The target is a dynamin N-terminal domain-containing protein from Gammaproteobacteria.

Target sequence: MQKNLFEVIVVATMSAGKSTVINALIGKELLHSANEATTATITRIHDKDDLPFFSGNAYGYKSELIAEAHNIDAQTLREWNANPKIKMIDLMGDIEALYNDEAELVIYDTPGPNNSQDDNHEALTMGVINDGGYGLILYVLNATQLGVNDDRSLLEKIKEAVGKDPNKEILFLLNKADCLDEEKGERLDQVVIRTKKYLTEVGFNNPIIIPTAANYALVLQKMLNKALLTRSEKAELRIALDRLNTNLIVTSTIETEQKLKILNNIKKIKTEERVKTANGTVTKQRLERALMKSGFGVVNYLLQKRLAVINSPS

Starting minibinder sequence: MIIPEGLTPEERRRYERFYREVPYPARKKREIKEEADRTGDLEATQAAMAELEAEYAEHWERVLG

Here is the predicted structure of the unmutated complex.
Amino acid sequence: MQKNLFEVIVVATMSAGKSTVINALIGKELLHSANEATTATITRIHDKDDLPFFSGNAYGYKSELIAEAHNIDAQTLREWNANPKIKMIDLMGDIEALYNDEAELVIYDTPGPNNSQDDNHEALTMGVINDGGYGLILYVLNATQLGVNDDRSLLEKIKEAVGKDPNKEILFLLNKADCLDEEKGERLDQVVIRTKKYLTEVGFNNPIIIPTAANYALVLQKMLNKALLTRSEKAELRIALDRLNTNLIVTSTIETEQKLKILNNIKKIKTEERVKTANGTVTKQRLERALMKSGFGVVNYLLQKRLAVINSPS
Amino acid sequence: MIIPEGLTPEERRRYERFYREVPYPARKKREIKEEADRTGDLEATQAAMAELEAEYAEHWERVLG
Repeated sequence: MQKNLFEVIVVATMSAGKSTVINALIGKELLHSANEATTATITRIHDKDDLPFFSGNAYGYKSELIAEAHNIDAQTLREWNANPKIKMIDLMGDIEALYNDEAELVIYDTPGPNNSQDDNHEALTMGVINDGGYGLILYVLNATQLGVNDDRSLLEKIKEAVGKDPNKEILFLLNKADCLDEEKGERLDQVVIRTKKYLTEVGFNNPIIIPTAANYALVLQKMLNKALLTRSEKAELRIALDRLNTNLIVTSTIETEQKLKILNNIKKIKTEERVKTANGTVTKQRLERALMKSGFGVVNYLLQKRLAVINSPS
Repeated sequence: MIIPEGLTPEERRRYERFYREVPYPARKKREIKEEADRTGDLEATQAAMAELEAEYAEHWERVLG
């Protein structure tokens, strides 16, 4: 039986953490943050249940297969992104955080944000958007650098493309919410209000804004997946467990009923098992709750609802 | 789509067989992680994951190589 296709395009402003957001979505550190500024390659990430590893295929400009890997790693993917002969990369693997038995999920990683290569990267991104196969855009913003002039032109073009089709949707991930310095008066609720005002000025009606801490989410995912952490990652894990609370969920602009459901799902994470690892003494329950509090509880909830809707009409 | 474009019909059938016949689905990976939850031994877990990877690489080579 052929599943319905659900395509998600990830777009980001400069230094917003797009690669970290995608890594947190897929539960594996494959994309390198350095690629966000230099790559002109489009990467498609196909969610395929029951695969133990991510495989990869790299295609040239005539759709010829240039390279393949049965278990791709970040170094190989970085090399493929740096290769000027490679136009497109397909990755295939199991995105464990999402149940998608009913739909084929594909995540598009688009070229980096506007910089000295703006016209080429914008054209590639708009090419994917104008093909019109997507159902959702995840637009990644930097909570510490709102209103950067270079990103407004692209955002206006995206607004026009999305606004003409009621089946197209955009969600704004206000990433790096963990980088706000509350001791200097940088409050997340105020940043969300300013973000909503900015997006409304661009023309979005009632934009859905989801604060995220993708760096925290990724290290939590790595620990849950039993990866060995570096010393700096262990330190970041401890900071994440200490600092994450429900504020990222509460300040999101999703409906109150959805916030309450997500908060209740966090309460339902109960384990009668205590699990210790060589990297720490943290319980699985605490890791899972913190991961949801990183904003990815909201992101995954919304993605899961869209996957369910795609399957229901048929 | 998980099958490369531009394949001959025979090559396409080999990819279809590979994905249909994966002999150690994500279930084995989940079992390794569940054992890790019980033992807390990350080094043993990494060793078990490396063995799973080696088996997957052999399957890849046998069907697609």

All structures and binding outcomes described here were predicted by computation, and none was measured in an experiment.

## Mutant 1: Ala57 to Glu

Changing Ala57 to Glu in the binder's second helix was predicted to be strongly deleterious. The alanine had rested against the target's His70, whereas the mutant could not be placed reliably on the target at all. A longer, charged side chain may have been hard to accommodate there. The starting design remained the baseline.

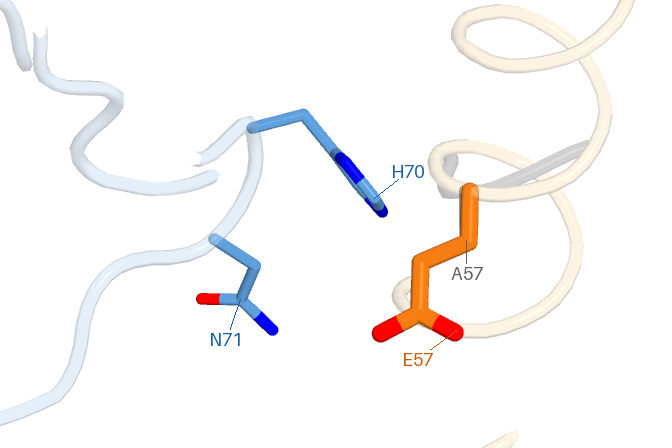
Ala57 to Glu, with the old side chain in gray, the new one in orange, and target residues His70 and Asn71 in blue. Here and below, any dashes link polar atoms that lie close in one sampled model; the text follows the consensus of the predictions, so the two can differ.

## Mutant 2: Leu42 to Ser

With Leu42 changed to Ser, also in the second helix, the design was expected to be a much weaker binder. The leucine had lain against Lys226 and Leu228 in a target loop. No dependable binding mode emerged with serine, perhaps because a small polar group could not cover that nonpolar surface. The edit was dropped.

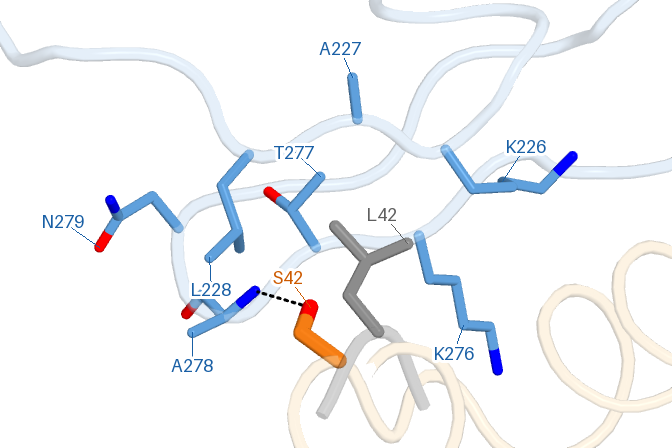
Leu42 to Ser, with target residues including Lys226, Ala227 and Leu228.

## Mutant 3: Tyr15 to Arg

Tyr15 to Arg, in the first helix, was predicted to be highly beneficial. Tyrosine had made a hydrogen bond to the target's Glu68. Arginine both packed against that glutamate and formed a salt bridge with it, and this pairing of opposite charges probably drove the gain. Elsewhere, binder Pro4 picked up target Asn57, while binder Ala57 lost its apparently dispensable contact with target His70. This mutant became the baseline.

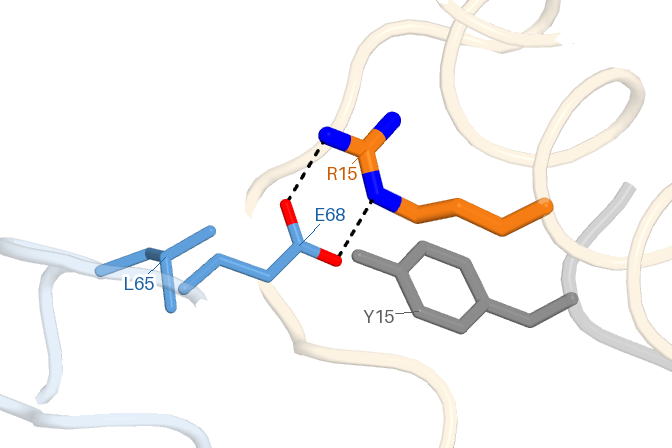
Tyr15 to Arg, with target residues Leu65 and Glu68.

## Mutant 4: Glu53 to Ala

A weaker binder was expected from Glu53 to Ala in the second helix. Both side chains leaned on the target's Phe53, so the contacts did not explain the loss, although alanine would generally cover less of an aromatic ring. Glutamate was retained.

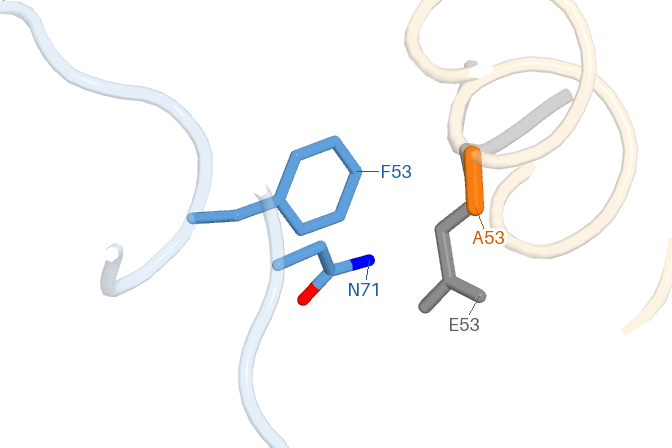
Glu53 to Ala, beside target residues Phe53 and Asn71.

## Mutant 5: Arg38 to Ser

The first-helix edit Arg38 to Ser was predicted to be neutral. Neither residue kept a lasting contact with the target, which fitted a position outside the working interface. A new contact between binder Ala26 and target Pro52 brought no evident advantage, and the baseline was unchanged.

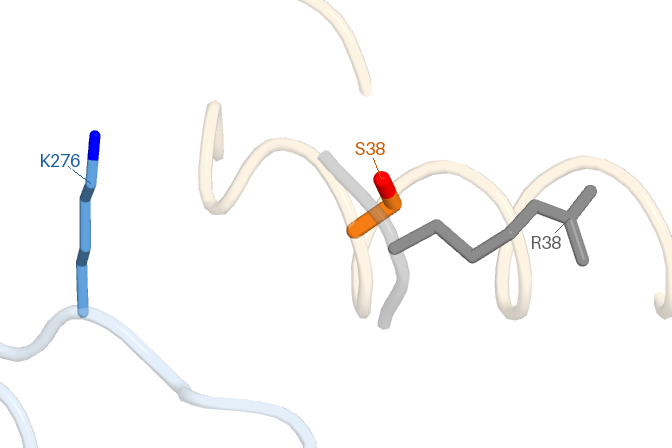
Arg38 to Ser, with the target's Lys276.

## Mutant 6: Leu7 to Ile

Leu7 to Ile, in the binder's N-terminal loop, was predicted to be deleterious. Leucine had only grazed the target's Leu65, while isoleucine settled against its Tyr59 and the binder shifted position.

Binder Tyr19 gained contact with target Met92, and binder Glu53 hydrogen-bonded to target His70. However, binder Pro4 left target Asn57 and Leu65, and the target's Glu68 lost its packing with binder Arg15 while coming near the like-charged binder Glu11. These costs seemed to outweigh the gains, and leucine stayed.

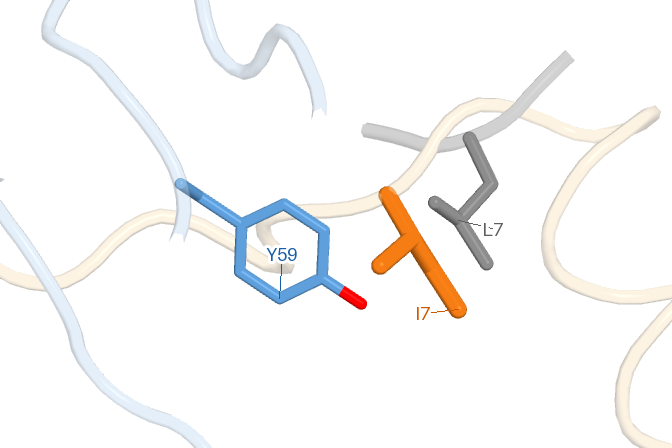
Leu7 to Ile near target Tyr59, with the old binder superimposed on the new pose.

## Mutant 7: Ile2 to Asp

The mutant carrying Ile2 to Asp in the same loop was expected to be a weaker binder. Isoleucine had packed against the target's Met92 and made a backbone hydrogen bond to its Asn57. Aspartate merely brushed target Lys87, suggesting that a charge was ill suited to the original nonpolar contact.

The binder moved, bringing its Met1, Ile3 and Pro4 onto target Leu124, Val128 and Lys87, respectively, at the expense of the earlier packing by its Pro4 and Arg15. The edit was not kept.

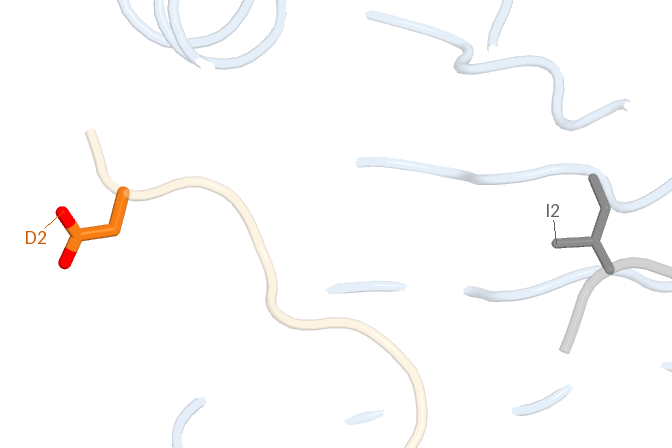
Ile2 to Asp, with the old binder overlaid on the new pose and no target residue near enough to be drawn.

## Mutant 8: Pro25 to Phe

Changing Pro25 to Phe in the first helix was predicted to be beneficial. Both residues touched the target's Pro52, but an aromatic ring offers proline a broad face to stack on, and removing a proline can also relieve strain in a helix. Either effect may have helped.

Binder Pro4 and Met49 gained contacts with target Glu68 and Phe53, respectively. On the other hand, binder Tyr19 left target Leu51, binder Lys33 lost its hydrogen bond to target Asn225, and binder Asp37 approached the like-charged target Glu273. Phe25 joined Arg15 in the baseline.

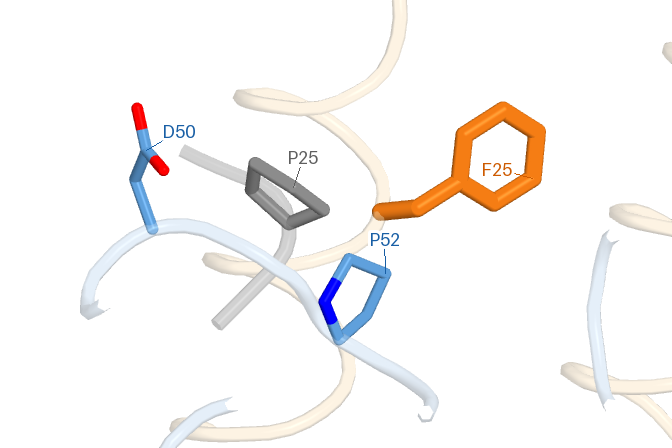
Pro25 to Phe, with target residues Asp50 and Pro52.

## Mutant 9: Pro4 to Asn

Back in the N-terminal loop, Pro4 to Asn was predicted to be deleterious. Proline had nestled among the target's Asn57, Leu65 and Glu68, whereas asparagine made only a glancing contact with its Tyr59. The compact, rigid ring probably supplied both packing and loop shape. Binder Tyr19, Lys33 and Ala57 recovered earlier contacts without making up the difference, so proline was retained.

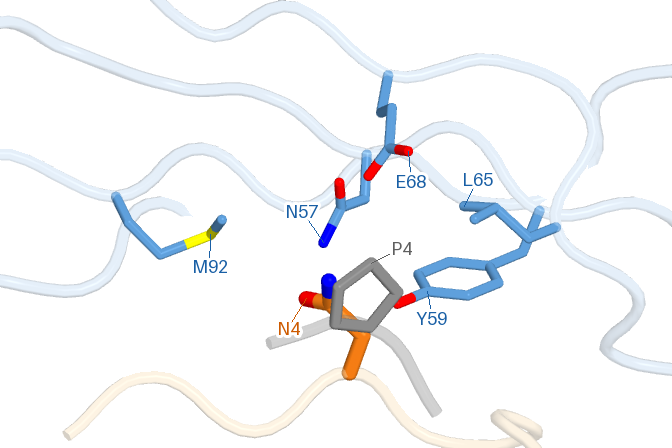
Pro4 to Asn, among target residues Asn57, Tyr59, Leu65, Glu68 and Met92.

## Mutant 10: Lys29 to Trp

A neutral effect was predicted for Lys29 to Trp in the first helix. Lysine had lain against the target's Pro52 and hydrogen-bonded to its backbone. Tryptophan gave up that bond but covered both target Pro52 and Phe53, in what looked like an even trade. Neighbouring contacts were also reshuffled, with binder Met49 and Leu52 both leaving target Phe53. The baseline kept its lysine.

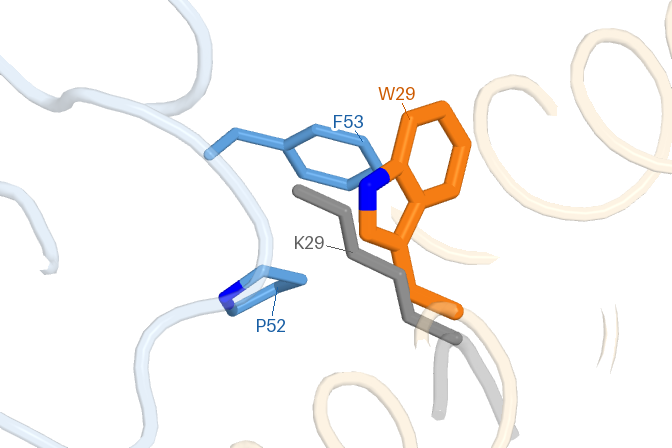
Lys29 to Trp, with target residues Pro52 and Phe53.

## Mutant 11: Tyr56 to Gln

Tyr56 to Gln, in the second helix, was expected to give a far weaker binder. The tyrosine had spanned the target's Pro52, Phe53 and His70, and without it no trustworthy complex was obtained. A flexible amide presumably could not replace an aromatic surface set among these rings. The edit was discarded.

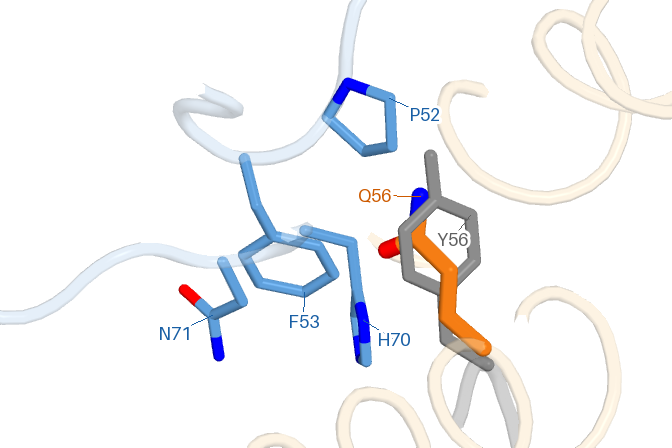
Tyr56 to Gln, with target residues Pro52, Phe53, His70 and Asn71.

## Mutant 12: Leu52 to Phe

One helical turn away, the binder edit Leu52 to Phe was predicted to be deleterious. Leucine had contacted the target's Phe53, and phenylalanine reached its Pro52 as well. Binder Ile2 gained target Lys48, but binder Phe25 lost its hold on target Pro52, suggesting that the two phenylalanines competed for the same surface. Leucine stayed in the baseline.

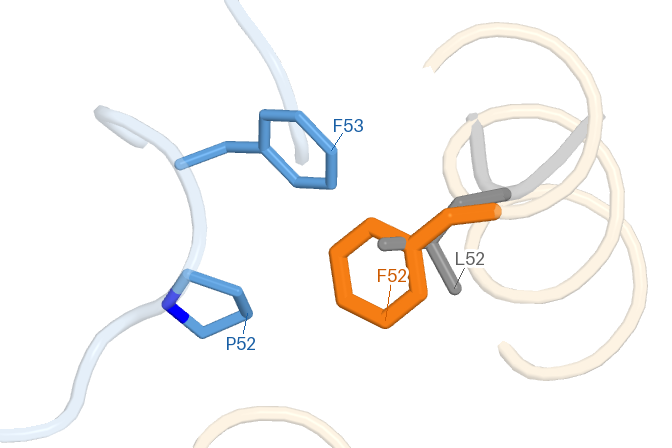
Leu52 to Phe, beside the target's Pro52 and Phe53.

## Mutant 13: Arg15 to Asn

Changing Arg15 to Asn in the first helix was expected to yield a weaker binder. The salt bridge and packing with the target's Glu68 gave way to a marginal touch, and binder Pro4 also lost contact with that glutamate. Together with the earlier tyrosine, this suggested that the position benefited from both reach and positive charge. Arginine was kept.

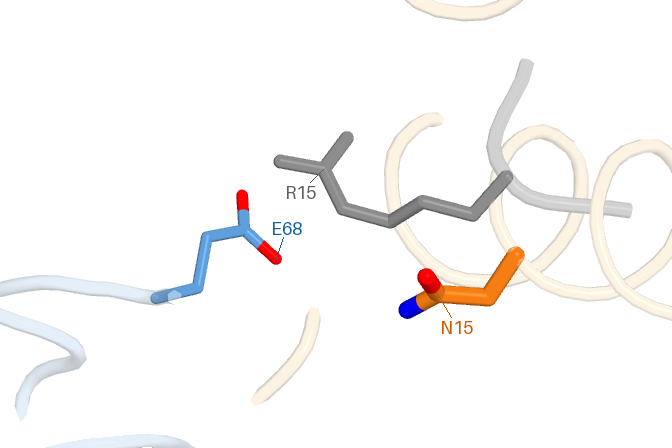
Arg15 to Asn, with the target's Glu68.

## Mutant 14: Val22 to Ala

Val22 to Ala, in the first helix, was predicted to be beneficial. Valine had pressed against the target's Pro52, while alanine only skimmed its Asp50, Leu51 and Pro52. The smaller residue may have let others settle, since binder Ile2, Phe18 and Tyr19 gained contacts with target Lys48, His70 and Leu51, respectively. Binder Leu42 lost target Lys226, and binder Met49 lost target Phe53. The edit was carried forward.

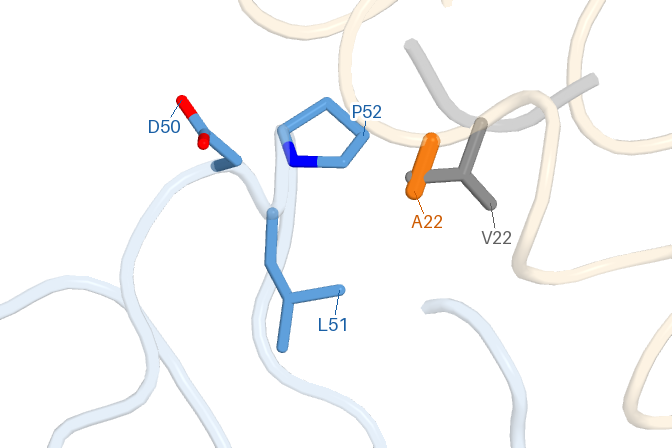
Val22 to Ala, with target residues Asp50, Leu51 and Pro52.

## The final design and what the target favored

The best design combined Tyr15 to Arg, Val22 to Ala and Pro25 to Phe. Its interface was modelled with confidence, and it was expected to be a much stronger binder than the starting design.

Final sequence: MIIPEGLTPEERRRRERFYREAPYFARKKREIKEEADRTGDLEATQAAMAELEAEYAEHWERVLG

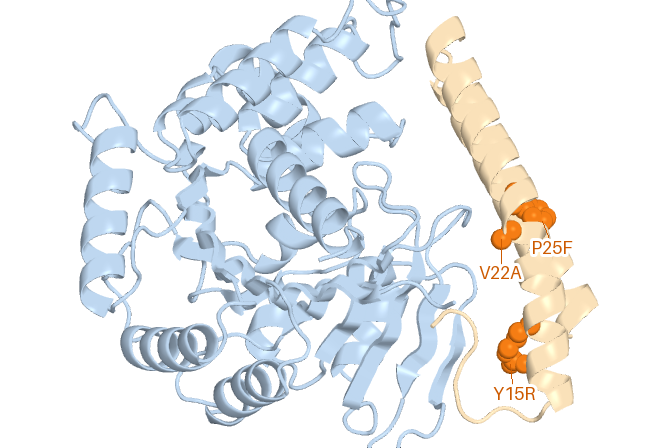
The whole final complex, with the target in pale blue, the binder in pale orange, and the side chains that differ from the start as orange spheres.

The predictions favored close nonpolar packing around the target's Pro52, Phe53 and His70. On the binder, this meant aromatic rings at positions 25 and 56, leucine rather than phenylalanine at 52, glutamate rather than alanine at 53, and small residues at 22 and 57. Around that core, they favored the binder's long, positive Arg15 opposite target Glu68, hydrophobic Leu42 against target Leu228, and an N-terminal loop retaining Ile2, Pro4 and Leu7. Salt bridges from binder Lys33 to target Glu96 and from binder Asp37 to target Lys226 and Lys284 were also modelled, as was packing by binder Trp60, but these positions went untested.

The predictions argued most strongly against glutamate at binder position 57 and against swapping Leu42 or Tyr56 for smaller polar residues. They also disfavored polar replacements for the loop's Ile2 and Pro4, and gave no reward for added bulk that took over a neighbour's contact on the target's Pro52 or Phe53.